Side-chain swaps in a minibinder against a TerB family protein

The starting design was a 73-residue minibinder that sat with helices 1 and 4 against a TerB family tellurite resistance protein from Hymenobacteraceae. Every structure and binding outcome here was computed rather than measured.

Target sequence: MPKYKLTWEEADAQFLEALLLATGGEGGATLQDVLLMADAIDGTVFTLEEVEQALEKLVAIDYVSVLKNKLSLSPTFHEANAQVEESTADQEQLLQSLQAQELTEQSIEEARSALKKYKLKNYYQQYQEQFGG

Starting binder: NPPSEEERRERRVAPLLGAVEKMLSDPSVRQDPKAQELVRRFLALIDTGDEQELVDALKQILRISRAIEAEQQ

This is the structural model for those sequences.
């Protein structure tokens, strides 16, 4: 995986919001669920690179975990974002929450190891084949 | 031929409805009077509201669902 700048981007918050909605707040969602949700809420369409980088960063801070084909939000996410409930759970508030979280090369490397068995490219390709025009 | 506008709307509504169904799988959410009211509004918007109103309604249901879960800790 090529190096990229270790900063939080709007796409990360957009991905996180879509995941939160697709899981219904708790539970698991497939990548397709998340990508369809992002398109439904504001027409967002991610590239594979954007999804891969968002997942690596979100796993690195223990907001997201993977099991088989499911993505889930962790207790760490729910504890850190409890205050989001006083306003809409929207991208602006999620981005602020993310910007408080530190990213390091080591945490990204550990996230990549945790994602080794998650078949991201296959799931993304399946989504594109089914819903790509 | 590309999908009709009605077919595109149905494709966008399906994930929103799926999320509501997931939230209602929790009995505490399903039995909550505020959640029930918001779900009723969401369902009424499926045929007559714009897509942003549906998304806003979904987010309100999510807010209640997360508040209920926080109380259970």
């Amino acid at each position: 995986m090529p190096k990229y700048k270790l900063t939080w981007e709007e796409a990360d918050a957009q991905f996180l919001e879509a995941l939160l909605l697709a899981t219904g707040g708790e539970g698991g969602a497939t990548l397709q669920d998340v990508l369809l949700m992002a398109d439904a809420i504001d027409g967002t369409v991610f590239t594979l690179e954007e999804v891969e980088q968002a997942l690596e960063k979100l796993v690195a801070i223990d907001y997201v975990s993977v099991l088989k084909n499911k993505l889930s939000l962790s207790p760490t996410f729910h504890e850190a974002n409890a205050q989001v409930e006083e306003s809409t759970a929207d991208q602006e508030q999620l981005l602020q929450s993310l910007q408080a979280q530190e990213l390091t090369e080591q945490s990204i490397e550990e996230a990549r190891s945790a994602l080794k068995k998650y078949k991201l490219k296959n799931y993304y390709q399946q989504y594109q084949e089914q819903f790509g025009g | 031929n590309p999908p009709s506008e009605e077919e595109r709307r149905e494709r966008r509504v399906a994930p929103l409805l799926g999320a509501v169904e997931k939230m209602l799988s929790d009995p505490s959410v399903r039995q909550d009077p505020k959640a029930q009211e918001l779900v009723r509004r969401f369902l009424a918007l499926i045929d007559t509201g714009d897509e942003q109103e549906l998304v806003d309604a979904l987010k309100q249901i999510l807010r209640i669902s997360r508040a209920i879960e926080a109380e259970q800790q």

Helix 1 laid P15 and L16 across the target's L36, M37 and A40, while helix 4 set V55, L58 and L62 against a patch including the target's L20, L21 and I41. Binder K22 and K59 formed salt bridges with target D33 and E17, respectively. Each design was made from, and compared with, the best one so far, called the baseline. All swaps were in the binder.

The first design combined R12E and R66N. R12, on helix 1, had grazed target D39 and A40, and R66, on helix 4, had hydrogen-bonded to the backbone of target N81. The pair was flagged for a large predicted affinity loss. No reliable pose emerged, but an acid near D39 and a shorter reach at position 66 could both have hurt.

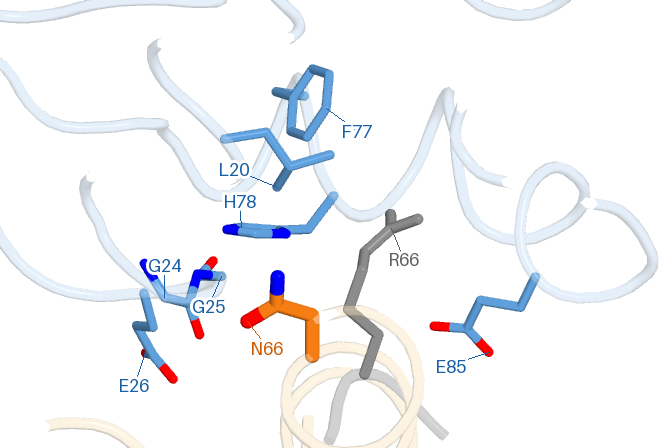
R66N laid onto the baseline pose, with the old side chain gray, the new one orange, and target residues including L20, G25 and H78 blue. Throughout, dashed lines are the polar contacts of just the one model drawn; the description keeps to bonds found in a majority of the models.

Next came P15F, at the proline resting on target L36 and M37, and R66V, at the arginine bonded to target N81. This binder was predicted to bind more weakly than the baseline. F15 added contact with target D33, but V66 only brushed the surface, K22 lost its salt bridge, and L16 and L58 left target M37. The ring may have crowded its neighbours, and a valine side chain cannot hydrogen-bond.

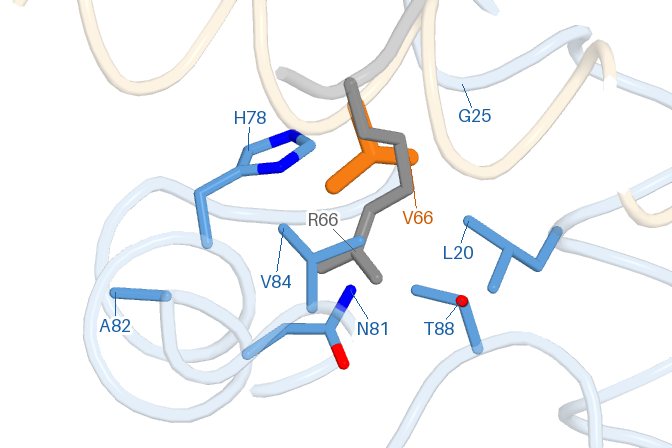
R66V beside target L20, G25, N81 and T88.

L16K replaced the leucine covering target M37 and A40, while R66A trimmed the side chain reaching target N81. The variant's modelled affinity decreased sharply, and it had no dependable pose. Burying a charge on a greasy patch was a plausible cost, though inseparable from the loss of the arginine.

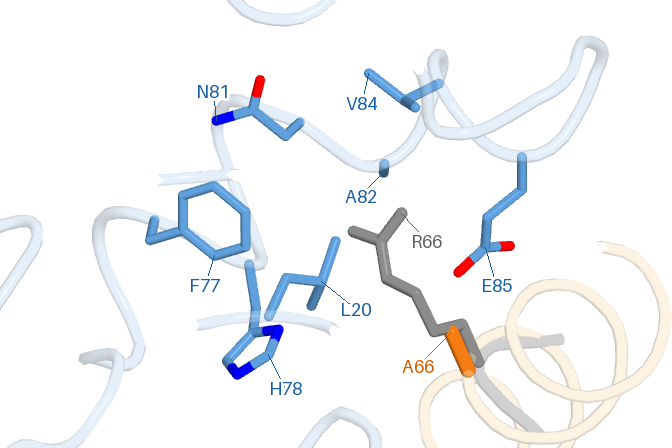
R66A overlaid on the baseline pose near target L20, H78 and N81.

Helix 4 then took L58F, K59E, R63S and R66Y. L58 had touched target L21 and M37, K59 had paired with target E17, R63 had skimmed the area around target S87, and R66 had bonded to target N81. Predicted binding deteriorated badly. The placement was uncertain, leaving repulsion between binder E59 and target E17 as one suspect among several.

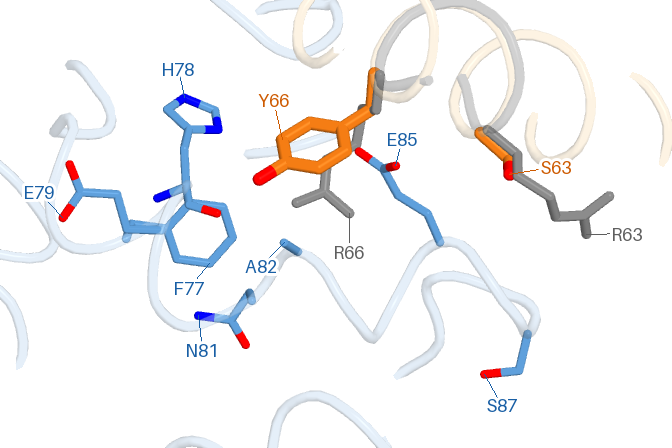
R66Y and R63S on the baseline pose, with target H78, N81, E85 and S87.

Another design combined A19P, L58I, K59F and A70L. A19 had lightly touched target L21, G24 and M37, L58 and K59 had both leaned on target L21, and A70 had no regular partner. With these in the binder, computed affinity fell steeply, and no convincing complex formed. Proline may have distorted helix 1, and phenylalanine could not have kept the salt bridge to target E17.

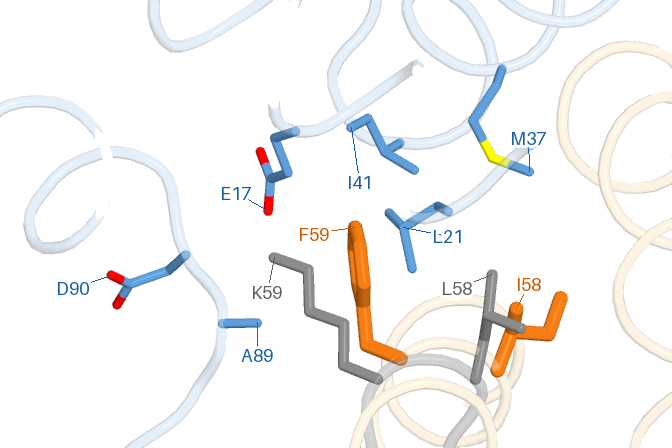
K59F and L58I on the baseline pose, near target E17, L21 and M37.

P15A changed the proline on target L36 and M37, and L17E changed a helix 1 residue with no lasting target contact. The prediction flagged little change in affinity, so the starting design stayed the baseline. A15 retained target L36, R12 settled against target D39 and A40, and R11 bonded to the backbone of target Q130. Those gains may have offset the reduced packing at position 15.

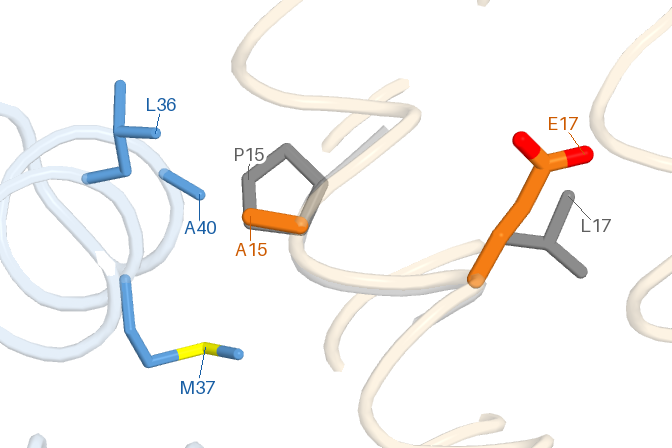
P15A and L17E with target L36, M37 and A40.

K22Y, K59R, A67I and E69G came together. K22 had bridged to target D33 and bonded to the backbone of target A22 and G28. K59 had paired with target E17, E69 had sat against target E26, and A67 had no steady partner. This binder was expected to bind far more weakly and could not be placed reliably. Losing K22's polar network was a reasonable, unproven explanation.

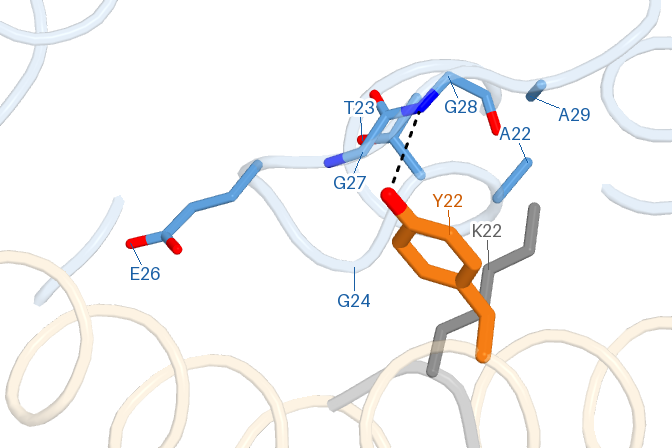
K22Y among target A22, T23, E26 and G28.

R12L and A19M altered light contacts on helix 1, near target A40 and L21, respectively. The variant's predicted affinity decreased greatly. There was no trustworthy pose to inspect, but methionine may have been too large for the space at position 19.

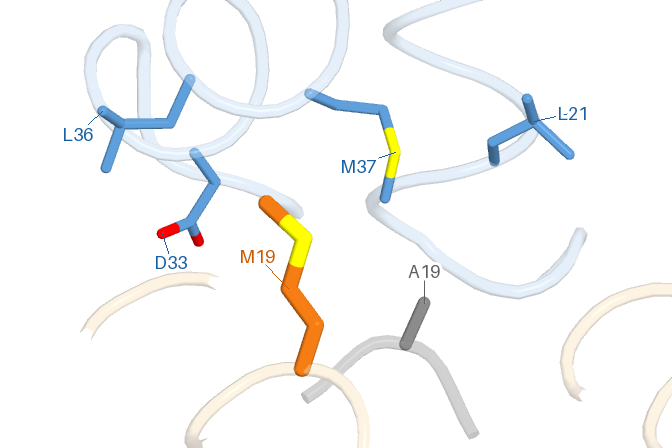
A19M facing target L21, D33, L36 and M37.

N1S changed the binder's first residue, which had no stable contact, and A19S added a hydroxyl beside target L21, G24 and M37. Modelled binding improved, and this became the baseline. S19 hydrogen-bonded to the backbone of target L21, and R12 packed against target A40. Serine probably helped by supplying a bond with little extra bulk, although neither swap was tried alone.

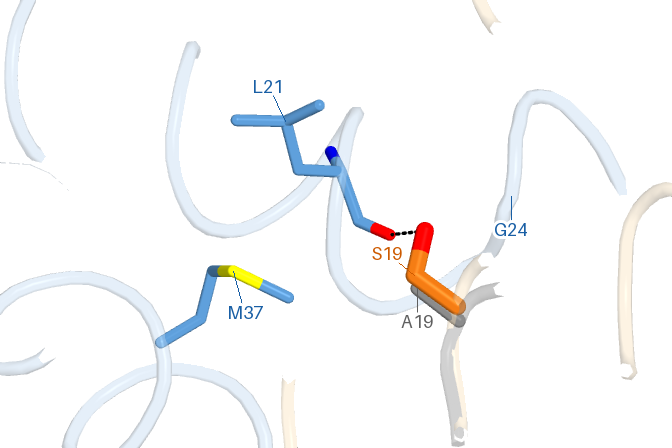
A19S beside target L21, G24 and M37.

On that background, K59R changed the partner of target E17, and E69N neutralized the acid beside target E26. With both in place, predicted affinity rose, and both were carried forward. R59 kept the salt bridge, while N69 hydrogen-bonded to E26. Trading repulsion for a bond was the likely benefit, even though binder D26 now lay near that same target acid and L58 slipped off target M37.

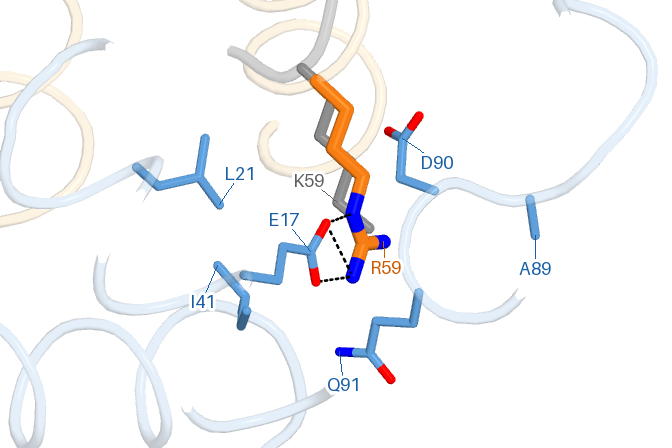
K59R with target E17, L21, A89 and D90.

L58F enlarged the leucine on target L21, and N69V replaced the new partner of target E26. This pair was flagged for a predicted affinity loss. F58 reached target L21, M37 and I41, but V69 hardly met E26, and binder R63 lost a salt bridge to target D90. Those losses may have outweighed both the added packing and new polar contacts from S19 and K22.

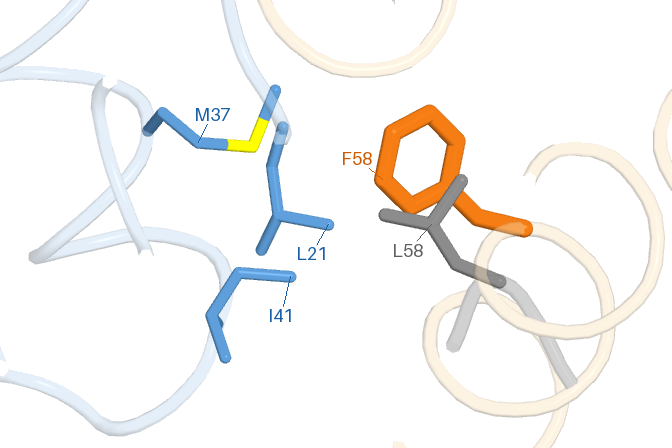
L58F against target L21, M37 and I41.

L16Q and M23E put polar groups on helix 1, where L16 had covered target M37 and A40 and M23 had rested on target G24. This binder was computed to bind much more weakly than the baseline. It found no well-defined pose, consistent with a need for hydrophobic side chains at one or both sites.

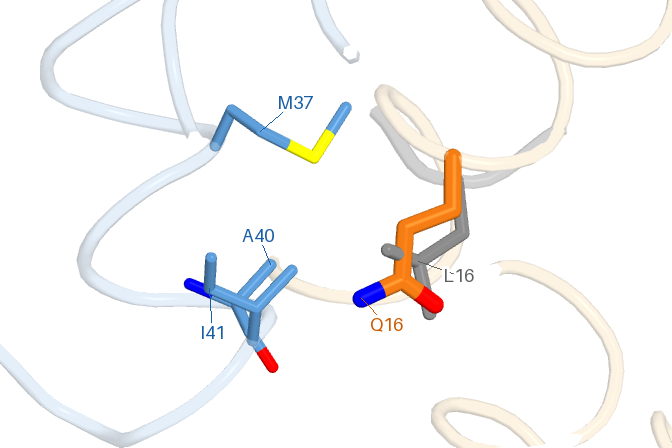
L16Q superimposed on the baseline pose by target M37, A40 and I41.

P15A returned alongside R59F. P15 had by now spanned target L36, M37 and A40, and R59 had bridged to target E17. The variant's expected affinity decreased markedly. The binder shifted, A15 made only glancing contact, and F59 lay against target E17 and L21. Since P15A had been tolerated earlier, the missing salt bridge seemed the likelier cause.

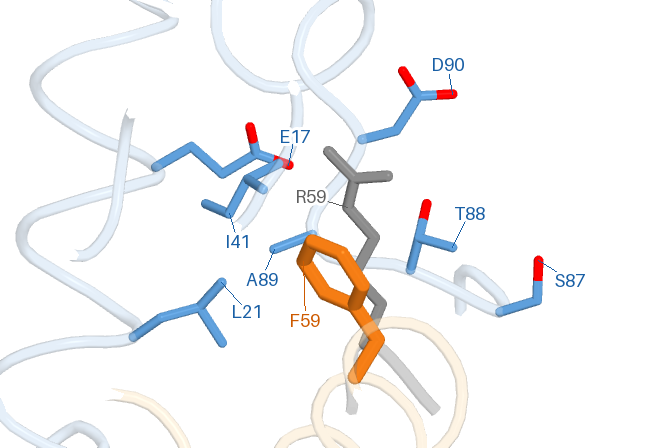
R59F near target E17, L21, I41 and A89.

The next design carried R11I, Q31E, L58F and L62F. Neither R11 on helix 1 nor Q31 on helix 2 had a consistent partner, while L58 had touched target L21 and L62 had touched target L20 and L21. Predicted binding improved, making this the baseline. I11 met target F131, F58 added target M37, and F62 extended over target G24 and G25, while E31 stayed uninvolved. K22 also bridged to target D33, and R66 gained a bond to target N81. The rings plausibly filled the interface better, since glycines leave backbone exposed for a flat side chain to cover, but no single swap could be credited.

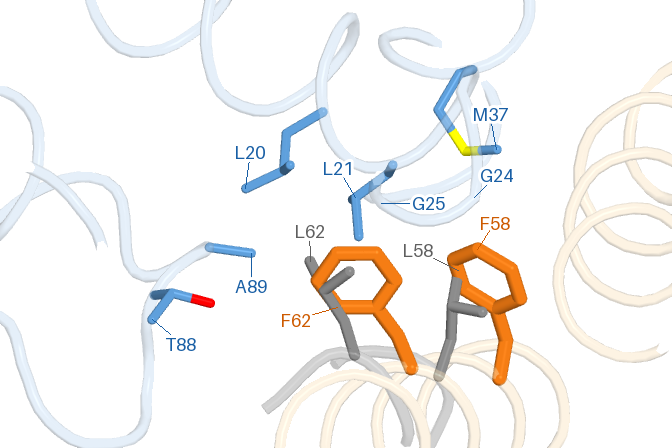
L62F and L58F with target L20, L21, G24, G25 and M37.

P15V, S19L, V55M and F62P followed. P15 had contacted target L36 and M37, S19 had bonded to target L21, V55 had touched target I41, and F62 had covered the leucine and glycine patch. With these swaps, modelled affinity fell a long way, leaving no credible pose. Leucine's bulk and lack of a hydroxyl, and a proline within helix 4, were all plausible liabilities.

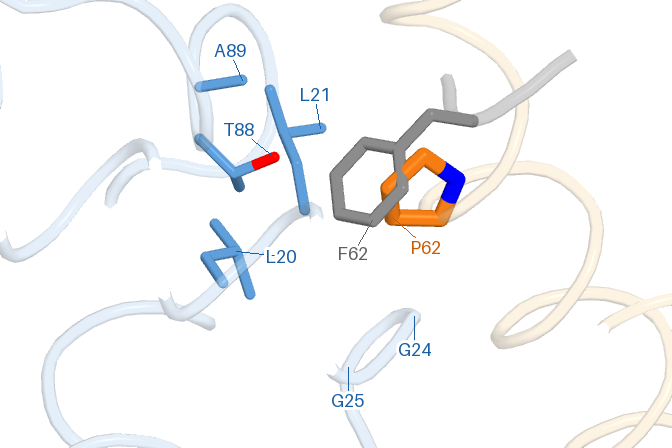
F62P placed on the baseline pose beside target L20, L21, G24 and G25.

L16Y enlarged the residue on target M37 and A40, while F62N removed the ring spanning target L20, L21, G24 and G25. The flag here was a large predicted affinity loss. Y16 gained target I41 and a bond to the backbone of A40, but N62 kept only L21, and R66 lost its bond to target N81. Uncovering the patch under position 62 probably cost more than tyrosine could repay.

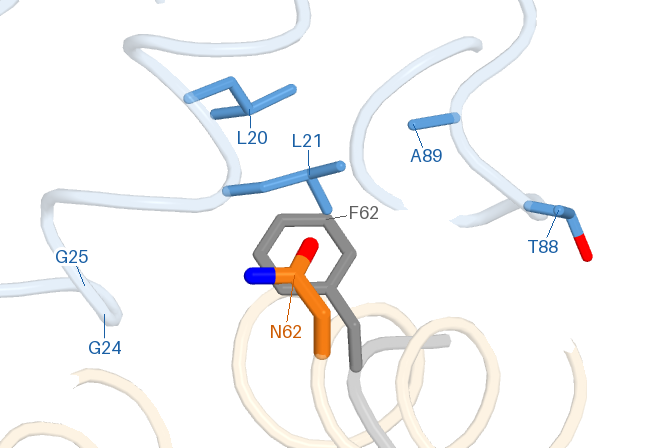
F62N with target L20, L21, G24 and G25.

V55A shortened the residue on target I41, and R66K replaced the arginine bonded to target N81 and the backbone of target G25. This binder was predicted to bind less strongly than the baseline. A55 still touched I41, but K66 only skimmed target N81 and E85, and K22 lost its salt bridge. That suggested charge alone could not replace arginine's branched hydrogen-bonding group, though V55A may have contributed.

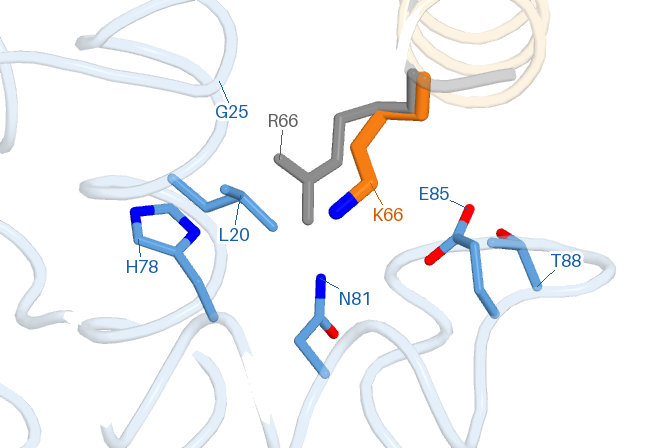
R66K near target G25, N81 and E85.

V55A, F58H, R59L and F62I rewrote the helix 4 face that had covered target I41, M37, L21 and L20 and paired with target E17. The variant's computed affinity decreased. It adopted a different pose, with L59 on target A22, D33 and M37, and I62 on target L36, M37 and A40. Helix 4 had moved onto helix 1's former site, perhaps because the salt bridge and phenylalanines had helped hold its position.

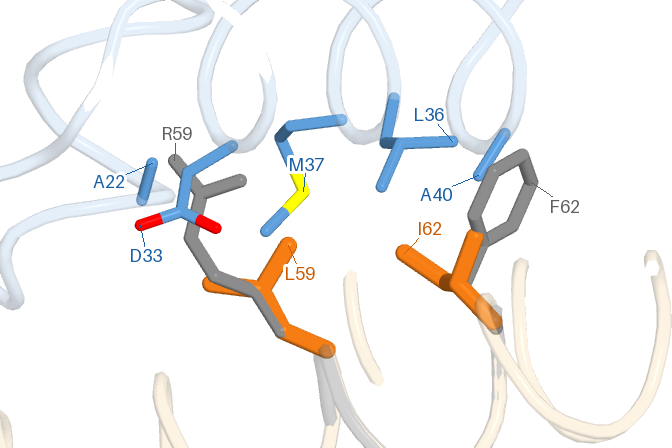
F62I and R59L, with the old binder laid onto the new pose, by target A22, D33, L36, M37 and A40.

L16V, M23A, F58N and F62Y changed both helices. L16 and F58 had shared target M37, while M23 and F62 had shared target G24. Predicted binding deteriorated severely. The pose shifted, V16 and A23 lost steady contact, and S19 lost its bond. N58 touched target I41, Y62 bonded to target N81, and the binder's N-terminus met the target's C-terminal end, but these apparently could not replace the lost hydrophobic packing.

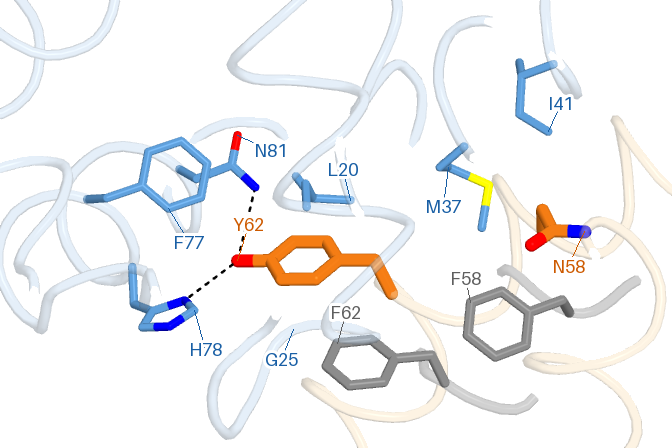
F62Y and F58N, with the old binder laid onto the new pose, near target L20, M37, I41 and N81.

The best design overall carried N1S, R11I, A19S, Q31E, L58F, K59R, L62F and E69N. It was predicted to bind far better than the start, with a confidently modelled interface.

Final binder: SPPSEEERREIRVAPLLGSVEKMLSDPSVREDPKAQELVRRFLALIDTGDEQELVDAFRQIFRISRAINAEQQ

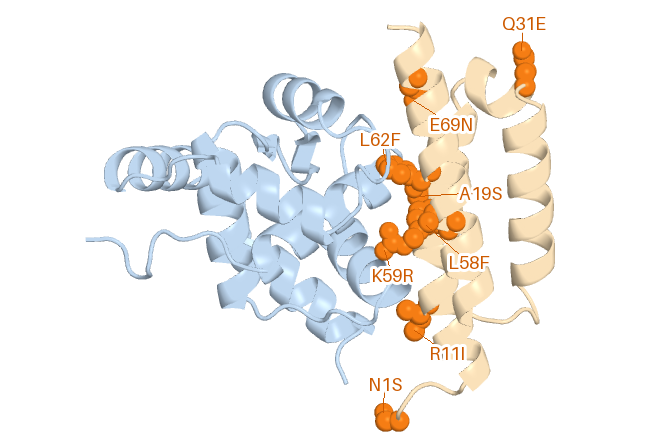
The whole final complex, with the target pale blue, the binder pale orange, and side chains that differ from the start as orange spheres.

For this target, the predictions favored a hydrophobic centre. That meant binder P15 and L16 over target L36, M37 and A40, V55 on target I41, M23 on target G24, and phenylalanines at 58 and 62 around target L21, with I11 reaching target F131. F58 also appeared in losing designs, so its value seemed to depend on the accompanying swaps.

Around that centre, they favored a small hydrogen-bond donor at 19, lysine at 22 for target D33, a positive side chain at 59 for target E17, arginine at 66 for target G25 and N81, and a neutral polar residue at 69 near target E26. Because swaps always came in groups, these preferences remained inferences. The predictions argued against polar replacements at 16, bulk at 19, new prolines within the contacting helices, shrinking 62, and giving up either the positive charge at 59 or the arginine at 66.